# Antibody variants against DinB from Bacillaceae

An arginine projects from a helix of the damage-inducible protein DinB from Bacillaceae, a positive charge in a site otherwise rich in acidic side chains. The binder facing it is an antibody Fv.

Target sequence: MFRQMEDFVHVWERETAQTSKLLSYLSDESLSQKVAPDHFTLEKLGVHLSQAITFMMSSAGLDLAPLEEHDAYNANEIKALYEQTANGFVRVLQEQWNDEKLSETTTFFGSETTYGSILYLLLQHQTHHRGQMTVLMRQAGLTVPGMVGPSREEWAAMKG

Starting design: VH: QVQLVQSGAEVKKPGASVKVSCKASGYTSTYGPANWVRQAPGQGLEWMGDILMGTGDAQYDKKFQGRVTMTRDTSISTAYMELSRLRSDDTAVYYCARIYQPKGKKTLEEVWGQGTTVTVSS VL: DIQMTQSPSFLSASVGDRVTITCRASQGVKRRLAWYQQKPEKAPKRLIYAAKNLQSGVPSRFSGSGSGTEFTLTISSLQPEDFATYYCQQKFSVPPTFGQGTKLEIK

The predicted pose of the binder on its target:
């Protein structure tokens, strides 16, 4: 997995920009969208992106400040929380972990792994939930920007 | 072998602005925070703000909010701090500091610029 | 903001003395505490990060301890080059505030 902090930070900063872009397409009206009655709403998934950073990386031993929690979030607050959390995390990460740390082994949620692999798992987790959000955003009637590849709208615009 | 080289001393009048630069030499990474810390004559250290070099995300002490802007140009590995509406109590040495990882090494280091003296007088 | 209070503010000591400087935070900062040394006309130099970890190249006579709200910097046997001003800084919350400093002078 990651063995150089510079590689992780480079990827993280690009992923953060993409996720922030996605969150900028949320509307307050869309936040109640869910795939089924017992599933996460778009609001809950959006907030979860931030909660997961803090939870996973504190569990991995970073000295992160607790996430300030609210009863409800509007679309702008979800985006602001994510940007605050994602940027704050990388500030702490670069202060506390070096490349030697990334090769160290640990137990993480019952599995033996390395700290570099935990960083990779964080990226996978973020990408997974971001994918769930794109589907809900489409179901809510929102325009959805491309993430890994062009969106339908972006692809059509490239053709002219 | 990484050095932070700051721009030269400045003399300003009250109400003016100053922009201090901080260039990393021997540094191959453009990521991580660049911190700005000032020190008035005979006084302690005062953190002003930082900027993530990779994203441009900046955060400031509320004392300077509205008067300070931190920017960067990653193509020349340079961070900038601009302080506007200068007052005589802004007379200080302004330092930049960065945490970086030397190329080919596994340790983190913190490096400080030499400081930039800004004098605000009528 | 988290207030950082150092004690003492001023210390006079002789070469060979054991010196202890204390830093108190107004709220818990976990282990996110750094110690800096500053000599006249020079930029600060980080000695210790994360409360107890020596920076590369820092002599082993320097040590740090503490967590939460109480932290100490110890110099086990003072050397001539250690006469300087020392600052703590919490890095837990924004703004990452410094203590007021401890000036260590030769007796």
């Amino acid at each position: 997995m990651f063995r150089q902090m510079e590689d992780f930070v480079h990827v993280w900063e690009r992923e953060t920009a993409q996720t922030s872009k996605l969150l900028s397409y949320l509307s307050d009206e869309s936040l109640s969208q869910k795939v089924a009655p017992d599933h996460f709403t778009l609001e809950k998934l959006g907030v979860h992106l931030s909660q997961a950073i803090t939870f996973m990386m504190s569990s991995a031993g970073l000295d992160l400040a607790p996430l300030e929690e609210h009863d409800a979030y509007n679309a702008n607050e979800i985006k602001a929380l994510y940007e605050q959390t994602a940027n704050g995390f990388v500030r702490v990460l670069q202060e506390q972990w070096n490349d030697e740390k990334l090769s160290e082994t640990t137990t993480f949620f019952g599995s033996e792994t390395t700290y570099g692999s935990i960083l990779y798992l964080l990226l996978q987790h973020q990408t997974h939930h971001r994918g769930q959000m794109t589907v809900l955003m489409r179901q809510a009637g929102l325009t959805v920007p491309g993430m890994v590849g062009p969106s339908r709208e972006e692809w059509a615009a490239m053709k002219g | 072998q990484v050095q932070l080289v700051q721009s030269g001393a400045e003399v300003k009048k009250p109400g003016a602005s100053v922009k201090v630069s901080c260039k990393a030499s021997g540094y191959t990474s453009t990521y991580g925070p660049a911190n700005w810390v000032r020190q008035a004559p005979g006084q302690g250290l005062e953190w002003m703000g930082d900027i993530l070099m990779g994203t441009g995300d900046a955060q400031y002490d509320k004392k300077f909010q509205g008067r300070v802007t931190m920017t960067r140009d990653t193509s020349i590995s340079t961070a900038y701090m601009e302080l506007s509406r200068l007052r005589s109590d802004d007379t200080a040495v302004y330092y930049c500091a960065r945490i970086y990882q030397p190329k080919g090494k596994k340790t983190l280091e913190e490096v400080w610029g030499q400081g930039t003296t800004v004098t605000v007088s009528s | 903001d988290i207030q950082m209070t150092q004690s003492p503010s001023f210390l006079s000591a002789s070469v060979g003395d054991r010196v202890t400087i204390t830093c108190r935070a107004s709220q818990g900062v976990k282990r996110r505490l750094a110690w800096y040394q500053q000599k006249p006309e020079k930029a600060p130099k980080r000695l210790i990060y994360a409360a107890k970890n020596l920076q590369s190249g820092v002599p082993s006579r320097f040590s740090g301890s503490g967590s939460g709200t109480e932290f100490t910097l110890t110099i086990s046997s003072l050397q001539p080059e250690d006469f300087a001003t020392y600052y703590c800084q919490q890095k837990f919350s924004v703004p990452p505030t410094f203590g007021q400093g401890t000036k260590l002078e030769i007796k």

All structures and binding changes here are computational predictions, not experimental observations. Residues are numbered sequentially along each chain, without an antibody numbering scheme.

At the start, that arginine, target Arg91, forms salt bridges with heavy-chain Asp50 and Asp57. Heavy-chain CDR-H1 faces the target's first helix, CDR-H3 lies along target Glu95 to Glu100, and the light chain meets the loop around target Asp63. Each trial modifies the reference, meaning the leading design at that point, and is judged against it.

## 1. Heavy-chain S29K and L52T

Following heavy-chain S29K and L52T, the complex shows severely impaired predicted binding. In the reference, heavy-chain Leu52 rests against target Asn87, Val90 and Arg91, while heavy-chain Ser29 only grazes target Glu6. The variant cannot be placed reliably. A shorter, more polar threonine may cover leucine's patch poorly, but the lysine could also contribute. Neither change is kept.

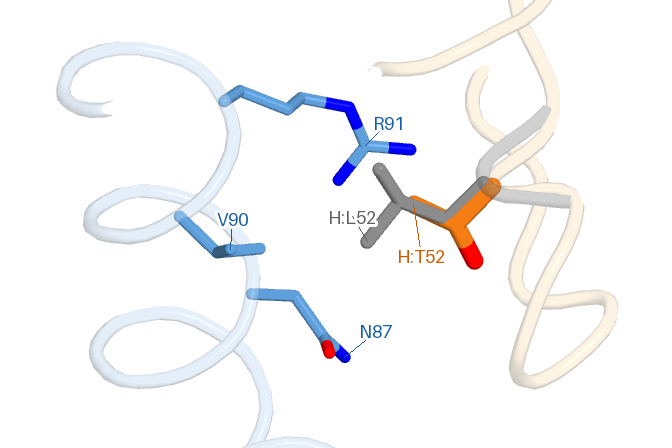
Heavy-chain L52T laid onto the reference pose, with the old side chain gray, the new one orange, and target Asn87, Val90 and Arg91 blue. Here and below, any dashes link polar atoms that lie close in one sampled model; a bond that most other predictions lack is treated as absent in the text.

## 2. Heavy-chain Y31T and Q101N

For the heavy-chain Y31T and Q101N variant, the computed strength of binding grows. Heavy-chain Tyr31 lies across target Glu6, Val9, His10 and Glu13, hydrogen-bonding to the histidine. Threonine keeps the valine contact and bonds to target Gln94, as the backbone of heavy-chain Gly32 now does too.

Heavy-chain Asn101 retains glutamine's hydrogen bond to target Asp99 and adds contact with target Asn98, while heavy-chain Leu108 reaches target Trp97. Shorter polar side chains may let both loops settle more snugly, though their contributions cannot be separated. Both changes enter the reference.

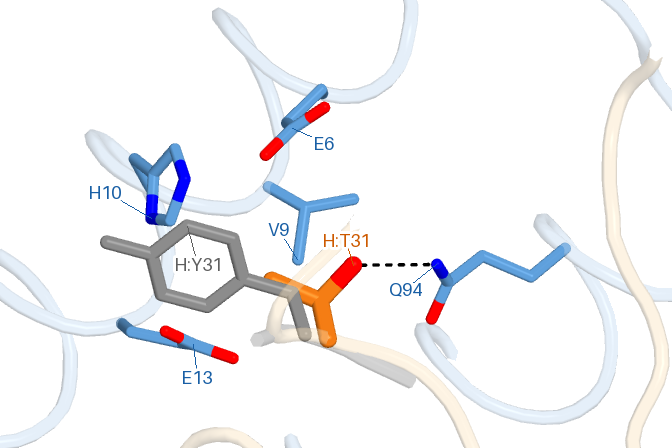
Heavy-chain Y31T with target Glu6, Val9, His10, Glu13 and Gln94.

## 3. Heavy-chain I51D and K105H

The model suggests that heavy-chain I51D with K105H greatly hinders recognition of the target. Heavy-chain Ile51 only brushes target Arg91, and heavy-chain Lys105 is similarly marginal at target Asn98 and Glu100. Neither replacement holds a lasting contact, and the binder sits differently. Such faint contacts explain little, although a charge in place of a normally inward-facing isoleucine could distort CDR-H2. The reference stands.

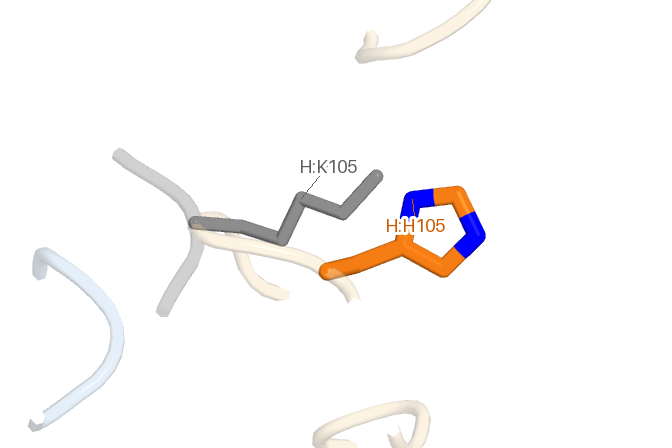
Heavy-chain K105H with the old binder laid onto the new pose and no target residue near enough to draw.

## 4. Heavy-chain D50Y and light-chain K30Y

Heavy-chain D50Y and light-chain K30Y together badly compromise predicted affinity. The first removes a carboxylate paired with target Arg91. The second replaces a lysine that lies against target Asp63 and hydrogen-bonds to the backbone of target Leu64. No dependable arrangement emerges for the variant. Each tyrosine trades a complementary charge for bulk, so either could be responsible, and both are dropped.

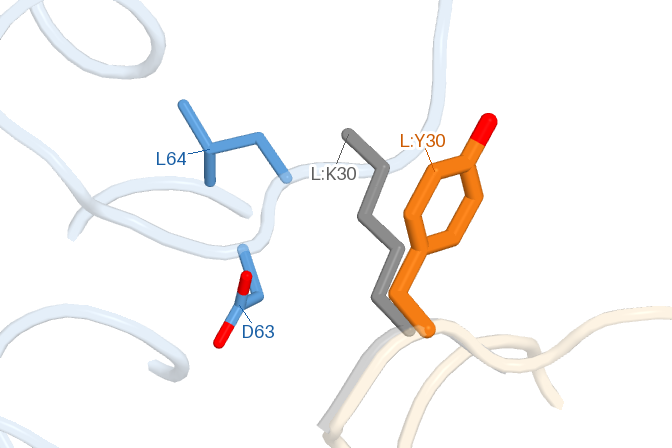
Light-chain K30Y laid onto the reference pose, beside target Asp63 and Leu64.

## 5. Heavy-chain T31L and T107Q

The heavy-chain T31L and T107Q variant is expected to bind the target less well. Heavy-chain Thr31 touches target Val9 and hydrogen-bonds to target Gln94, whereas leucine merely skims that glutamine. The neighboring backbone bond from heavy-chain Gly32 also disappears. Heavy-chain position 107 stays at the fringe of target Asn98 either way, which makes the loss of the small hydroxyl-bearing residue at 31 the likelier cause. Both threonines stay.

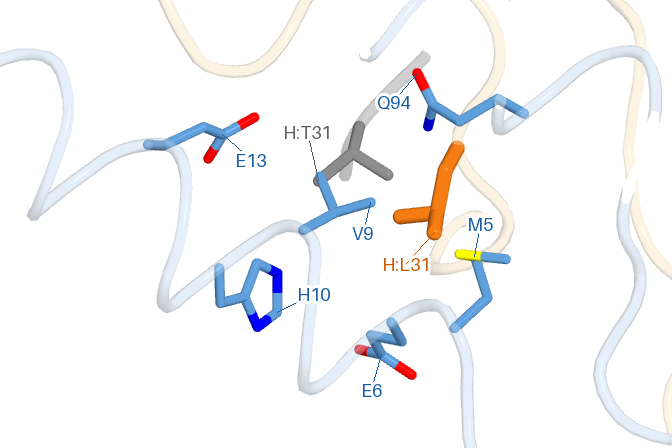
Heavy-chain T31L among target Met5, Glu6, Val9, His10, Glu13 and Gln94.

## 6. Heavy-chain L52F and light-chain F92E

Following heavy-chain L52F and light-chain F92E, modelled binding is sharply impaired. In the reference, heavy-chain Leu52 nestles against target Asn87 and Arg91, and light-chain Phe92 covers target Ala65. The variant's placement is too uncertain to assign contacts. A rigid ring may crowd leucine's space, and glutamate is probably a poor partner for an alanine methyl group. The pair is set aside.

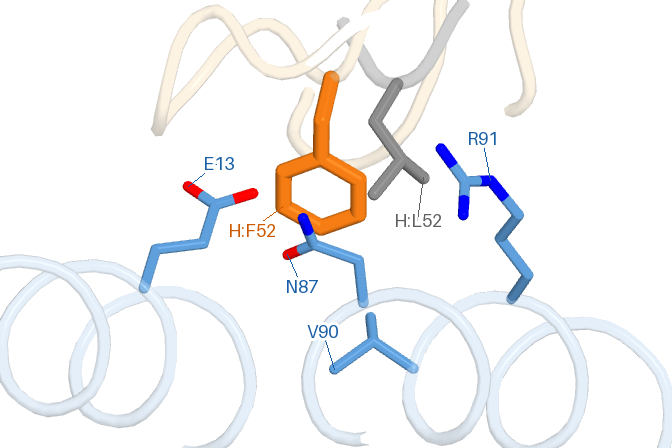
Heavy-chain L52F with target Glu13, Asn87, Val90 and Arg91.

## 7. Heavy-chain S29K and L52Q

For the heavy-chain S29K and L52Q variant, predicted binding strength shrinks drastically. Heavy-chain Ser29 has only its glancing contact with target Glu6 to lose, while glutamine puts an amide where leucine meets target Asn87 and Arg91. Again the complex has no trustworthy geometry. Threonine, phenylalanine and glutamine all accompany large losses here, suggesting a preference for leucine's shape and nonpolar surface. None is tested alone, however, and S29K is shared with trial 1. The reference is unchanged.

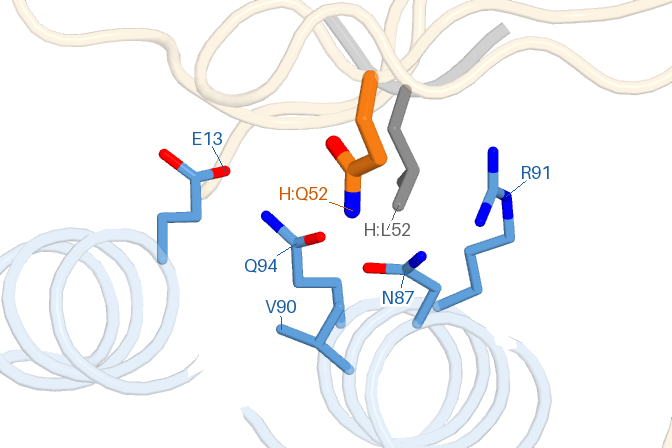
Heavy-chain L52Q with target Glu13, Asn87, Val90, Arg91 and Gln94.

## 8. Heavy-chain G54E and N101M

The model suggests that heavy-chain G54E with N101M strongly hinders recognition. Heavy-chain Gly54 scarcely reaches target Glu13, but the new glutamate presses against it, bringing like charges together. Heavy-chain Met101 contacts target Asn98 and Asp99 without asparagine's hydrogen bond, and heavy-chain Leu108 leaves target Trp97. Repulsion and the missing bond are both plausible costs. Neither change is carried forward.

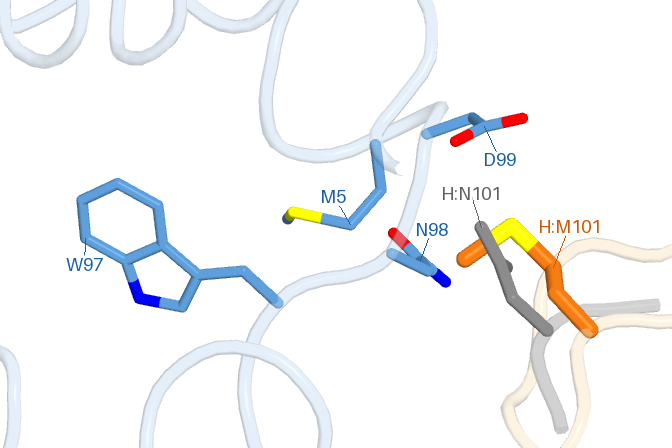
Heavy-chain N101M with target Met5, Trp97, Asn98 and Asp99.

## 9. Light-chain Q55D

The light-chain Q55D change boosts predicted affinity. Neither glutamine nor aspartate at this CDR-L2 position keeps in contact with the target. Elsewhere, light-chain Arg31 gains a hydrogen bond to the backbone of target Gly61, and heavy-chain Leu108 loses touch with target Trp97. The gain belongs to this single change and is presumably indirect, since the contacts offer no clear mechanism. The variant becomes the reference.

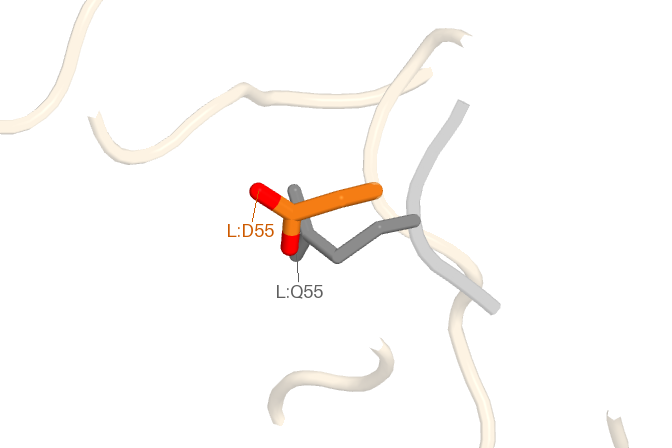
Light-chain Q55D, with no target residue close enough to show.

## 10. Heavy-chain T30Y and light-chain R31Y

The variant with heavy-chain T30Y and light-chain R31Y is predicted to bind worse. Light-chain Tyr31 still leans on target Asp63, but gives up arginine's salt bridge there and its bond to the backbone of target Gly61. Heavy-chain Tyr30 loses threonine's faint contacts with target Glu6 and His10, while heavy-chain Thr31 picks up target Glu13. The lost charge pair is the most evident suspect, though it is not isolated. Both changes are discarded.

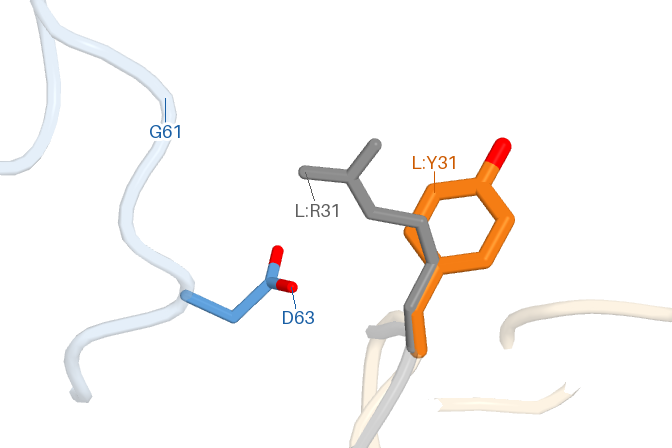
Light-chain R31Y beside target Gly61 and Asp63.

## 11. Heavy-chain Q59Y and light-chain R32H

Following heavy-chain Q59Y and light-chain R32H, the complex shows much weaker computed binding. Light-chain Arg32 lies along target Asp63 and Val92 and forms a salt bridge with target Glu95. Histidine, shorter and mostly neutral, bonds to target Asp63 and touches target Gln96, but the bridge is gone. Heavy-chain Tyr59 retains little of glutamine's contact with target Arg91.

Other contacts shift as well: light-chain Lys30, for example, trades its bond to the target Leu64 backbone for a salt bridge with target Asp63. The new contacts apparently cannot replace those lost, and the reference stays.

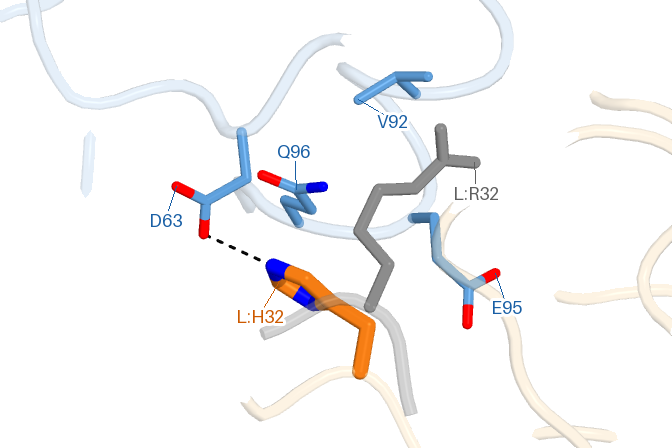
Light-chain R32H with target Asp63, Val92, Glu95 and Gln96.

## 12. Heavy-chain T107H

For the heavy-chain T107H variant, predicted binding strength persists at about the same level. Histidine, like threonine, only skirts target Asn98. This CDR-H3 side chain seems to have room around it and little part in the interface. The change is not adopted.

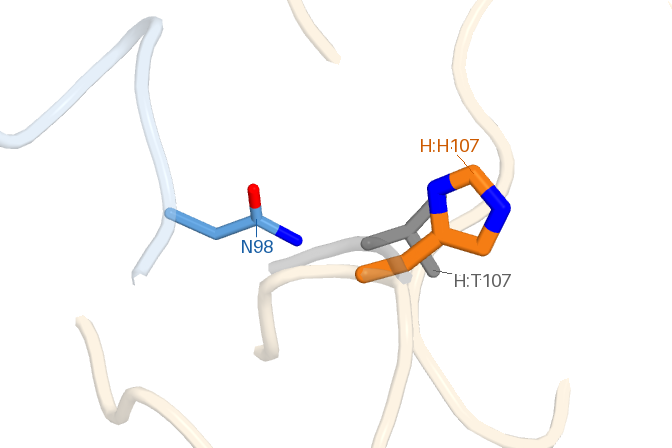
Heavy-chain T107H near target Asn98.

## 13. Heavy-chain G32S

The model suggests that heavy-chain G32S has little effect on recognition. Glycine's backbone hydrogen bond to target Gln94 gives way to a passing contact, while heavy-chain Leu52 gains contact with target Val90. Either these offset each other or the backbone bond matters little. The reference keeps glycine.

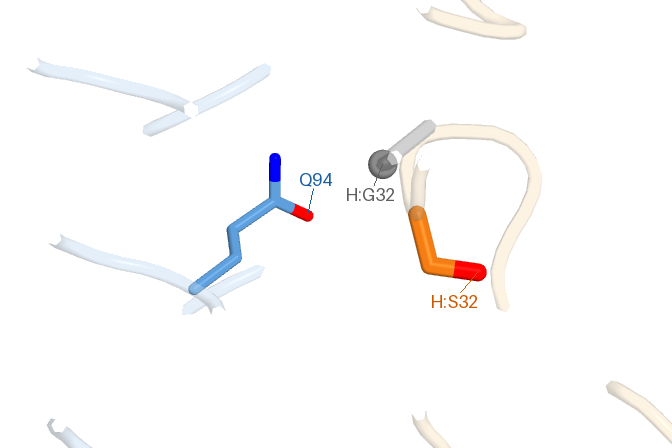
Heavy-chain G32S beside target Gln94.

## 14. Heavy-chain S29Q and light-chain K91Y

Heavy-chain S29Q and light-chain K91Y severely compromise modelled affinity. Heavy-chain Gln29 remains peripheral, brushing target Gln94 as well as target Glu6. Light-chain Tyr91 sits against target Glu95 as lysine does, but offers no positive charge. Nearby, light-chain Lys30 and Arg31 lose their bonds to the target backbone, and the arginine no longer lies snugly on target Asp63. The ring may both weaken charge complementarity and displace CDR-L1, though the heavy-chain change is not ruled out. Neither is kept.

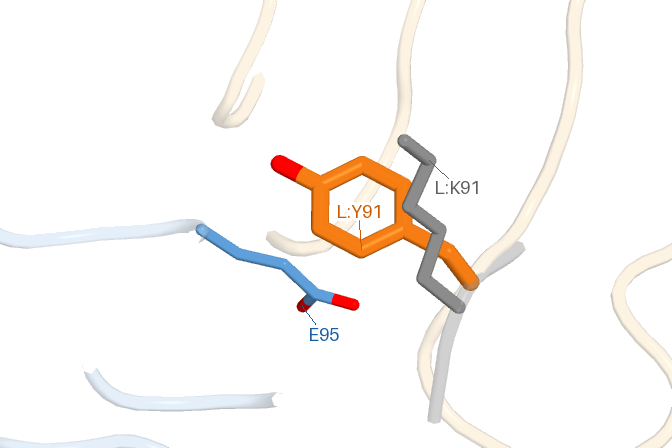
Light-chain K91Y beside target Glu95.

## 15. Heavy-chain T30K and light-chain A50D

The variant with heavy-chain T30K and light-chain A50D is expected to bind far worse. Heavy-chain Lys30 keeps only a slight touch on target Glu6. Light-chain Asp50 hydrogen-bonds to target Gln96, which alanine hardly reaches, and light-chain Arg32 also meets that glutamine. However, close packing is lost between light-chain Arg31 and target Asp63, and between light-chain Lys91 and target Glu95. An added carboxylate may disturb the basic cluster facing this acidic surface, outweighing the new bond. The reference stands.

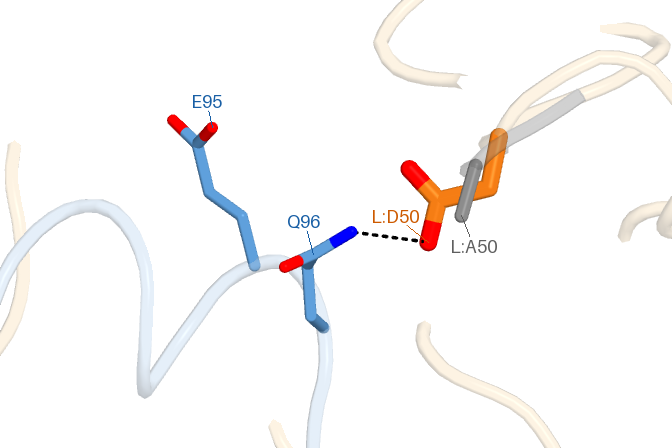
Light-chain A50D with target Glu95 and Gln96.

## 16. Heavy-chain K106S

Following heavy-chain K106S, predicted binding is essentially unchanged. Lysine and serine both hydrogen-bond to target Asn98 through their backbone, which probably explains why side-chain length and charge matter so little here. Lysine stays in the reference.

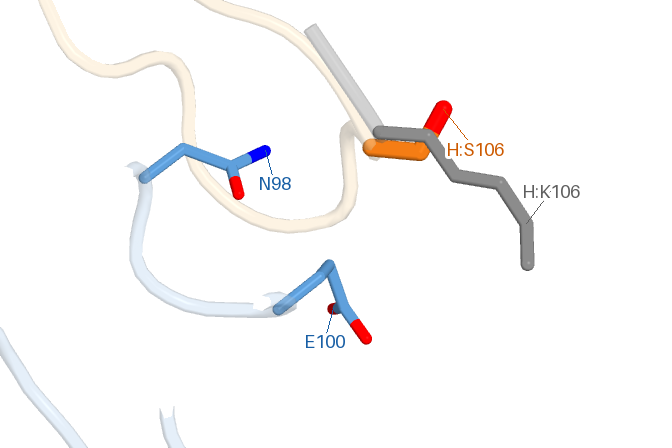
Heavy-chain K106S with target Asn98 and Glu100.

## 17. Heavy-chain T55N and T107S

For the heavy-chain T55N and T107S variant, modelled binding strength grows. Heavy-chain Asn55 preserves threonine's contact with target Glu13 and adds a hydrogen bond to target Asn87. Heavy-chain Ser107, like its predecessor, is only just within reach of target Asn98. The longer reach of the amide is the likelier source of the gain, although the pair does not isolate it. Both changes are carried forward.

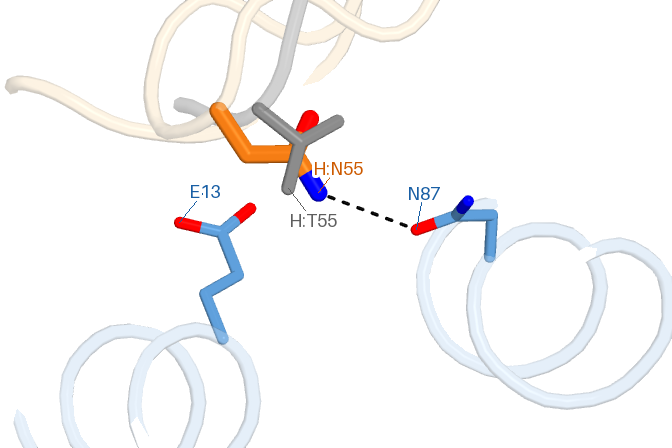
Heavy-chain T55N with target Glu13 and Asn87.

## The resulting design

The best design overall comes from trial 17 and is predicted to bind far better than the start. It carries heavy-chain Y31T, T55N, Q101N and T107S, plus light-chain Q55D.

Final design: VH: QVQLVQSGAEVKKPGASVKVSCKASGYTSTTGPANWVRQAPGQGLEWMGDILMGNGDAQYDKKFQGRVTMTRDTSISTAYMELSRLRSDDTAVYYCARIYNPKGKKSLEEVWGQGTTVTVSS VL: DIQMTQSPSFLSASVGDRVTITCRASQGVKRRLAWYQQKPEKAPKRLIYAAKNLDSGVPSRFSGSGSGTEFTLTISSLQPEDFATYYCQQKFSVPPTFGQGTKLEIK

Its interface is modelled with confidence. CDR-H1 now lies closely along the target's first helix, with heavy-chain Ser29, Thr30 and Thr31 all hydrogen-bonding to target Glu6.

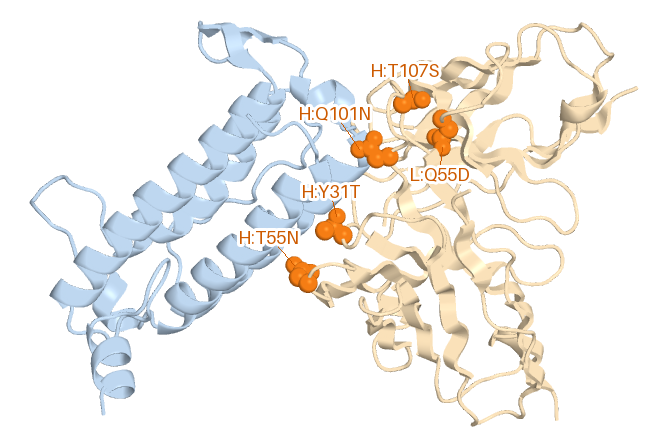
The whole final complex, with the target pale blue, the binder pale orange, and side chains that differ from the start as orange spheres.

## What this target wants from a binder

The predictions favor matching charge patch by patch, although most evidence comes from paired changes. Around target Arg91, they favor aspartates at heavy-chain 50 and 57, with leucine at 52 and glutamine at 59 lying alongside. Opposite target Asp63 and Glu95, they favor long basic side chains at light-chain 30, 31, 32 and 91, with nonpolar light-chain Phe92 over target Ala65.

Compact hydrogen-bonding residues are favored around these patches: heavy-chain Thr31 for target Glu6 and Gln94, heavy-chain Asn55 for target Asn87, and heavy-chain Asn101 for target Asp99. Light-chain Asp55 helps without direct contact, while heavy-chain 32 and 106 tolerate serine, and heavy-chain 107 tolerates histidine.

The predictions argue against new acids near the target's own, as at heavy-chain 54 and light-chain 50, and against aromatic rings in place of charge partners. They also disfavor every tested variant that disturbs heavy-chain Ile51 or Leu52.